# A helical minibinder against a Bacillales DUF3846 protein

A phenylalanine near the end of the target chain, met by side chains from both binder helices, was the landmark of this site. The target was a DUF3846 domain-containing protein from Bacillales, and the site also took in several strands, a short helix and an acidic loop.

Target sequence: MATMKVIVAEIEKELEVKEIEIMGNIYDALDEIAEGNVESITIWNDVVLWFNMDLQSDGSAFNFHLTEKSRIRNQDEYEPKVSVIGNAIFTGTDEDGEPVGLTEDEIKAVMSNFIDRKTYHQFTRI

Starting binder, 64 residues: SRRRRYQEAMQPYKVARLRATAYFLRAFEQGDRDGDEELKREARELFDAFADDFLRAKRAFLAQ

Predicted starting complex, target first:
């Protein structure tokens, strides 16, 4: 049975490299982890982050910040950090935008460089 | 492909909302700590405005 390697980032849990079975509808598996319909952003080359865009939170669902090393196209140092609420999944993507497995280099990059769970937000009232 | 085009067109809106998330979370925590209901309301309104922008952009793309 064919599988693909992804990184699952559940709230308050260690990052997990997980093999997900490719069973016709990978989006059902992603939606189940994210607890809703996923949206995605490209964070580095073909590494894609999947998350529940519709999730509302009173602050208890914070998961992580993306670091500057994630190279989000529109991110710069003058804007607030990009923050993710709820569970999230990292995958690769093919030329059609479909999720595929992460390469070993991509796994290393995500595990070492793209996630920050330790930095407090500094608050400045707008 | 249409999926790739969607991902590229929508990425600025998705990233903007995730940036608003960081502000919202800190403002909501500060408001709770200080009993500042106006700060919490303002943060919610800003977060909702970015959510509305995303939905508007999504609807515009899908109407093509």

All structures and shifts in binding described here came from computation, not experiment. Each design was made by changing the current lead, the best binder so far, and was then compared with it. Residues belong to the binder unless marked as the target's.

## Beside the target's E39 and short helix

The first design, Y6->N, had lower predicted affinity than the starting binder. Y6, early in the first helix, had lain against target E39 and hydrogen-bonded to it. Asparagine, probably too short to reach, found no lasting partner. The binder also shifted, and R3 lost its salt bridge to target E98.

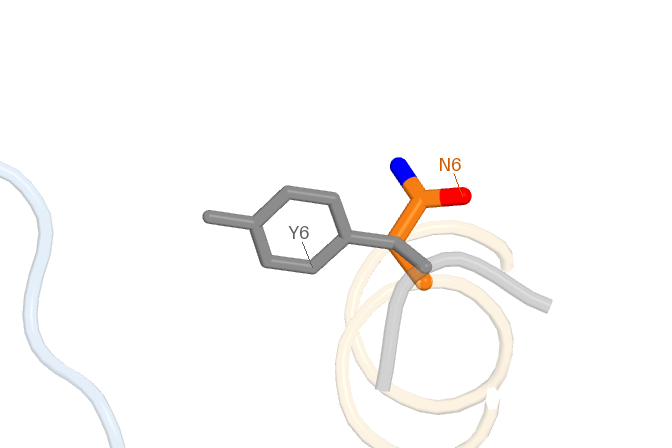
Y6->N, with the old binder laid onto the new pose, the old side chain gray and the new one orange; target residues, blue in close-ups, were too distant to draw here. These views use one predicted model apiece and draw its polar contacts as dashes; the description keeps to bonds found in a majority of the models.

With F47->L in the second helix, predicted affinity was higher. Phenylalanine had only grazed target L55 and Q56, whereas leucine settled against target S57. L18 and T21 also gained contacts with target Q56, although R17 and T21 gave up others. The smaller side chain may have fitted this short helix better. This design became the current lead.

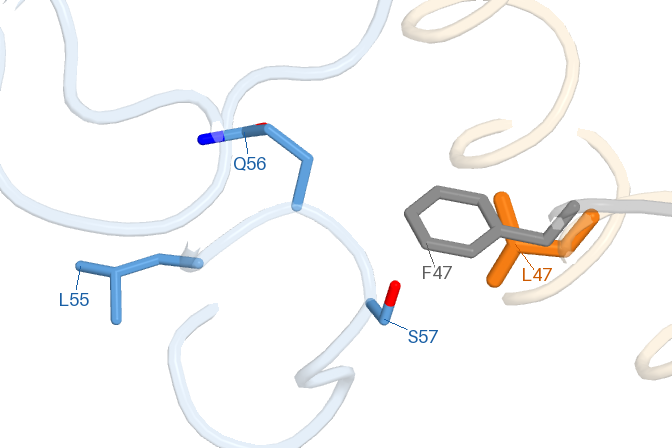
F47->L beside target L55, Q56 and S57.

## Along the binder's first helix

R19->S and R26->G together made the binder more likely to bind, by the model. R19 had rested on target Q75 and E79, while serine instead hydrogen-bonded to the backbone of target K81. Glycine gave up most of R26's contact with target Y120 and F123, and A22 came to rest on target V82. Shedding long side chains perhaps let the helix sit closer, but neither change could be credited alone. Both joined L47 in the current lead.

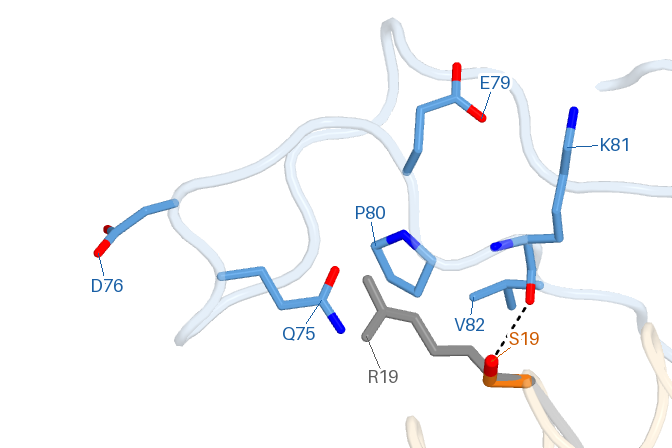
R19->S near target Q75, E79 and K81.

Predicted affinity fell with R17->M and A27->L. Methionine lay along target M53, Q56 and S57 but could not keep arginine's hydrogen bond to the target M53 backbone. A27 had sat against target F123, whereas leucine merely brushed target I126. Q30 and L39 also lost target F123, so crowding near that ring was one possible cause.

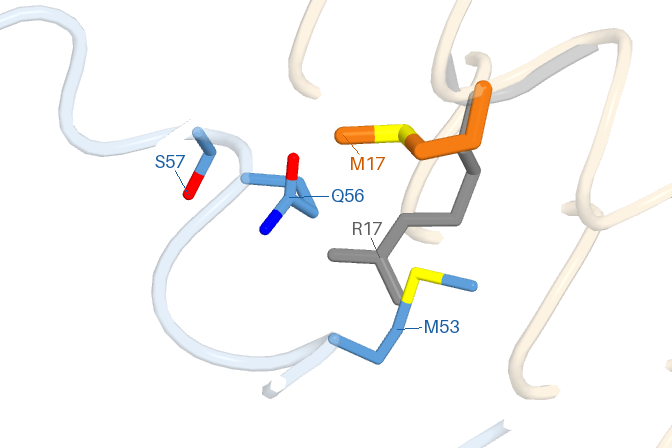
R17->M beside target M53, Q56 and S57.

The pair S1->T and Q11->M left predicted affinity about the same, and was not kept. Threonine still touched target D96 and methionine still touched target I41 and T42, but hydrogen bonds to the backbone of target D96, T42 and R73 disappeared. Such bonds may add little when water can replace them.

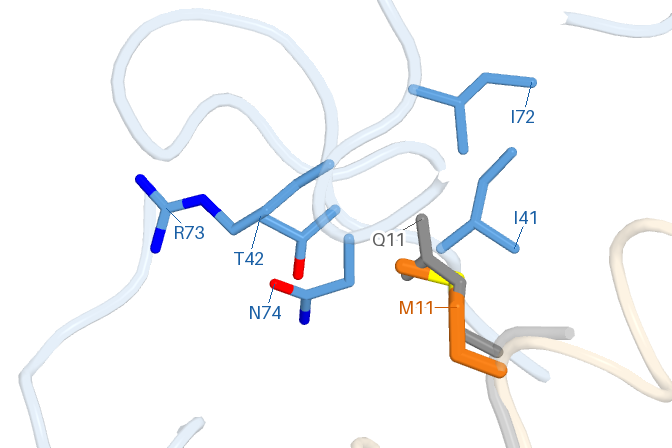
Q11->M among target I41, T42 and R73.

Y6->N, now made on the current lead, gave much lower predicted affinity. Again the packing and hydrogen bond with target E39 vanished, and this time T21 also left target S83. Losses in both backgrounds suggested that tyrosine mattered for its reach, with a ring to cover the glutamate and a hydroxyl to bond with it.

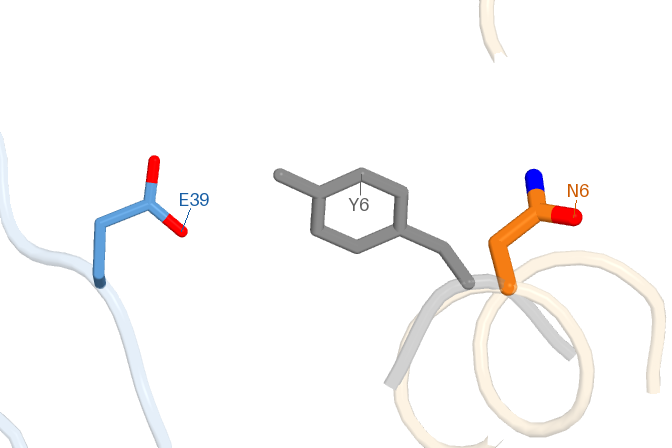
Y6->N beside target E39.

A design carrying A27->P and E29->R was less likely to bind, by the model. Proline kept the contact with target F123, and position 29 traded target H121 for a hydrogen bond to the backbone of target G59. V15, Y23 and L25 each lost packing. Proline lacks the amide hydrogen a helix needs and may have distorted this turn, though its effect was not isolated.

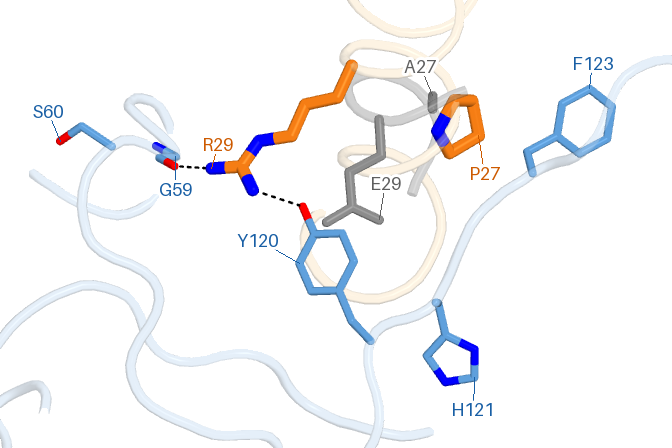
E29->R and A27->P near target G59, H121 and F123.

## Facing the target's strands and M53

L18->R lowered predicted affinity sharply. Leucine had nestled against target F51 and V82 while its backbone hydrogen-bonded to that of target S83. With arginine, the model could no longer place the binder reliably. A long, charged side chain was presumably hard to bury in this hydrophobic patch.

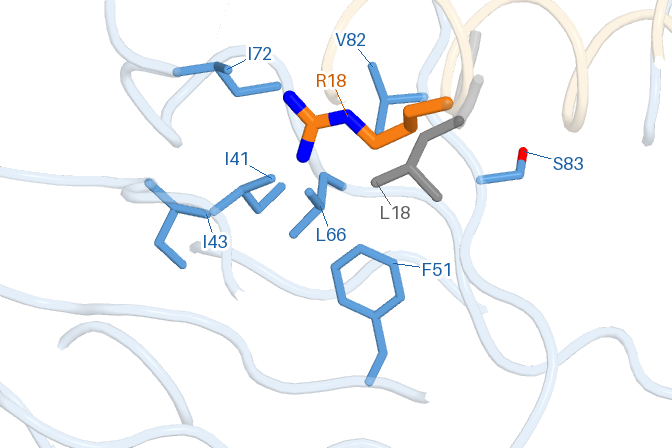
L18->R laid onto the earlier pose, near target F51, V82 and S83.

Combining S19->Y with Q30->F made binding less likely in the model. Tyrosine leaned on target P80 and V82 but gave up serine's hydrogen bond to the target K81 backbone. Phenylalanine touched target F123, as glutamine had. These contacts did not reveal which change was responsible.

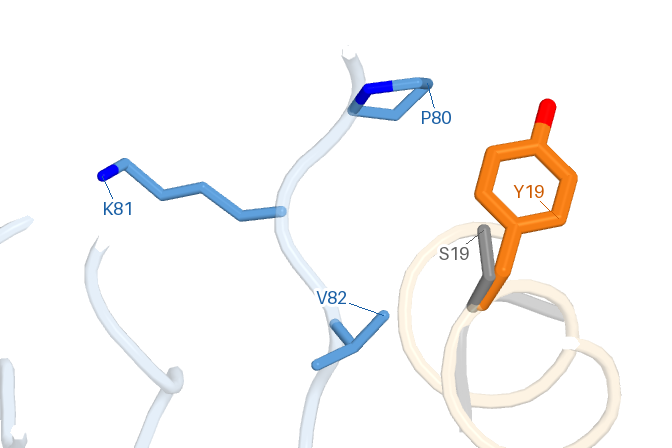
S19->Y beside target P80, K81 and V82.

For R17->H with L18->P, predicted affinity was far lower. No dependable pose emerged, where previously R17 had held target M53 and L18 had held target F51, V82 and S83. Proline was the likelier culprit, since it both removes leucine's bulk and tends to bend helices, but histidine could have contributed.

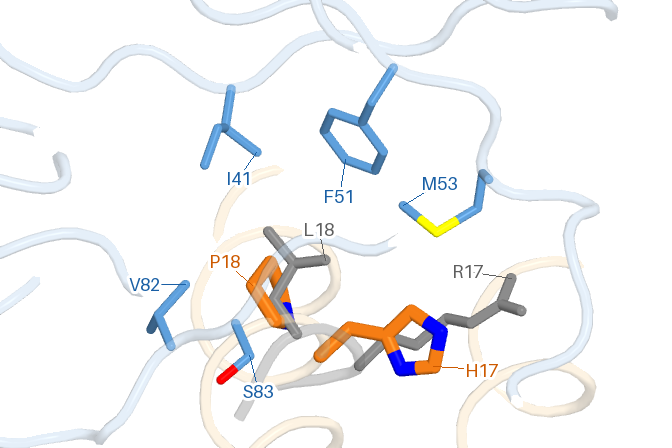
L18->P and R17->H laid onto the earlier pose, near target F51, M53 and V82.

R17->F alone made no clear difference to predicted affinity, so the current lead stood. Phenylalanine kept the contact with target M53 without the hydrogen bond, while L18, T21 and F28 gained packing. That bond was apparently dispensable, or the new contacts made up for it.

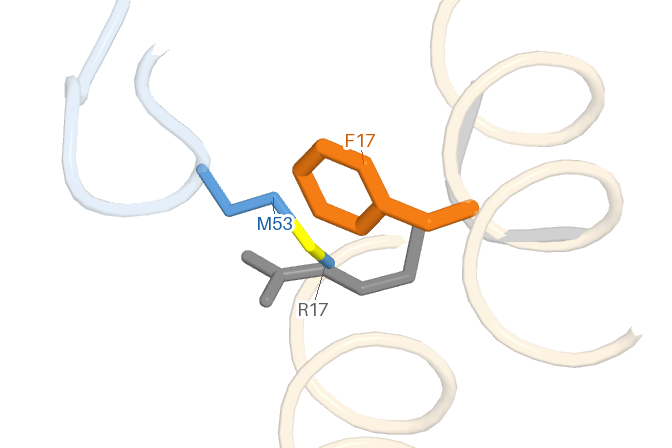
R17->F beside target M53.

With Q11->M and F54->N, the design was much less likely to bind, by the model, and its placement became uncertain. Q11 had contacted target I41, T42 and R73, and F54 had reached from the second helix to cover target E39 and M53. Because Q11->M had been tolerated earlier, suspicion fell on replacing the broad ring at position 54 with a small polar group.

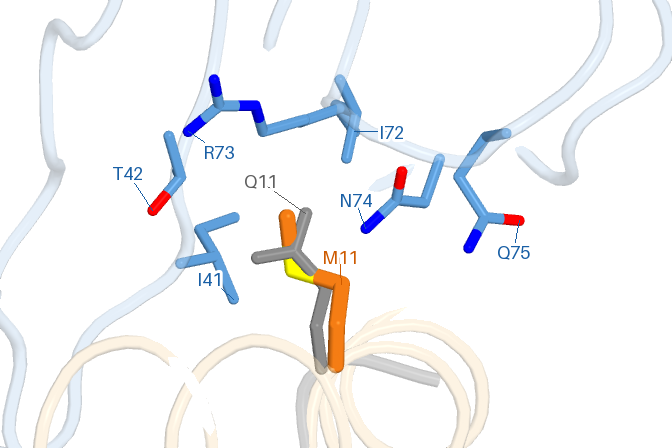
Q11->M near target I41, T42, I72 and R73.

L18->D paired with L25->Y brought a large drop in predicted affinity. The leucines had lain against target F51 and V82, and target F62 and H121, respectively, and the new design had no trustworthy pose. Burying a charge at position 18 was a plausible cause, in line with the arginine result, though the bulkier tyrosine was not tested separately.

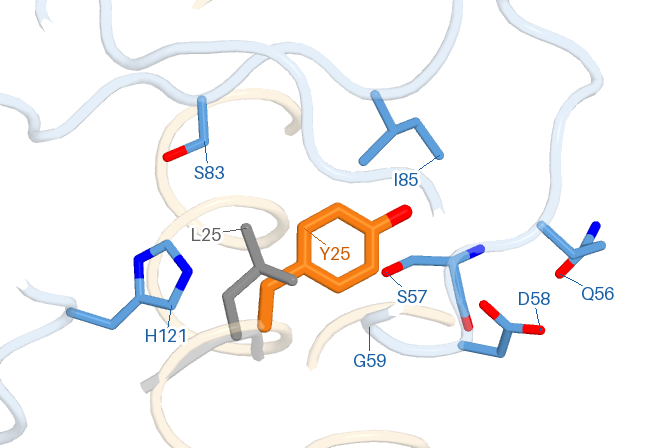
L25->Y laid onto the earlier pose, near target G59, I85 and H121.

R17->E together with S19->W raised predicted affinity. Glutamate stayed against target M53 without arginine's hydrogen bond, and tryptophan exchanged serine's bond to target K81 for packing against target I126. L18 and T21 regained their contacts with target Q56, and T21 also met target I85, suggesting a snugger seat for the helix. Both changes entered the current lead.

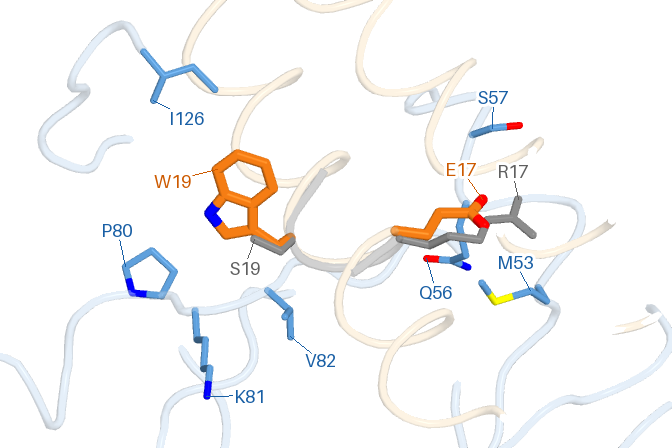
S19->W and R17->E near target M53, Q56, K81 and I126.

After W19->S, predicted affinity was essentially unchanged, and the current lead kept tryptophan. Serine lost target I126 but touched target P80 and restored the hydrogen bond to the target K81 backbone. Since this design retained E17, the preceding gain probably came mainly from R17->E, although glutamate's own contacts did not explain why.

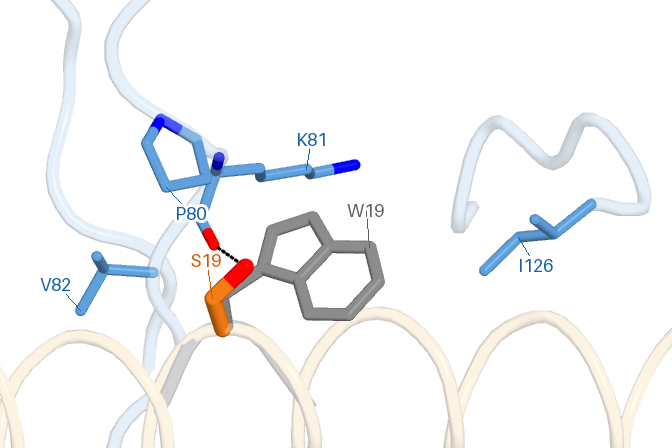
W19->S near target P80, K81 and I126.

L18->S left the binder far less likely to bind, by the model. Leucine had pressed against target F51, Q56 and V82, whereas serine only skimmed the patch and lacked the backbone bond to target S83. T21 and A22 lost their holds on target Q56 and V82. Even an uncharged replacement fared badly, which implied a need for nonpolar bulk.

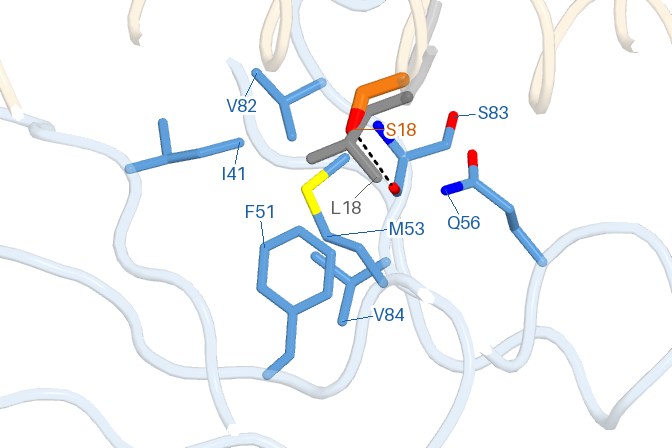
L18->S among target F51, Q56, V82 and S83.

## The whole interface

The best design was the one that added R17->E and S19->W. Relative to the start it carried R17->E, R19->W, R26->G and F47->L, with far higher predicted affinity and a confidently modelled interface.

Final binder: SRRRRYQEAMQPYKVAELWATAYFLGAFEQGDRDGDEELKREARELLDAFADDFLRAKRAFLAQ

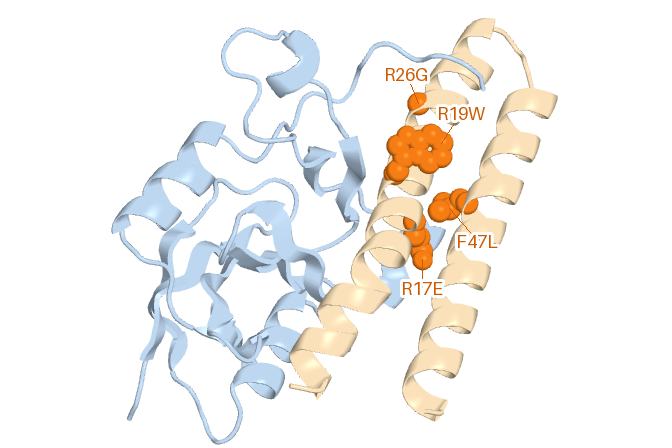
The final complex, with the target pale blue, the binder pale orange and side chains that differ from the start as orange spheres.

Above all, the predictions favored leucine at binder position 18, against target F51 and V82, and tyrosine at position 6, against target E39. Less directly, they favored an aromatic ring at position 54, over target E39 and M53. K14 and K58 also formed salt bridges with target E39, though neither was varied.

Around that core, the predictions preferred leucine to phenylalanine at position 47 and probably glutamate to arginine at 17. Position 19 accepted serine or tryptophan about equally. Near target F123, small residues at 26 and 27 belonged to the better designs, but that evidence came only from paired changes.

The predictions argued against charged or small polar side chains at position 18, and against asparagine at 6 and probably at 54. They also cautioned against new prolines in the first helix, since both designs that introduced one had lower predicted affinity.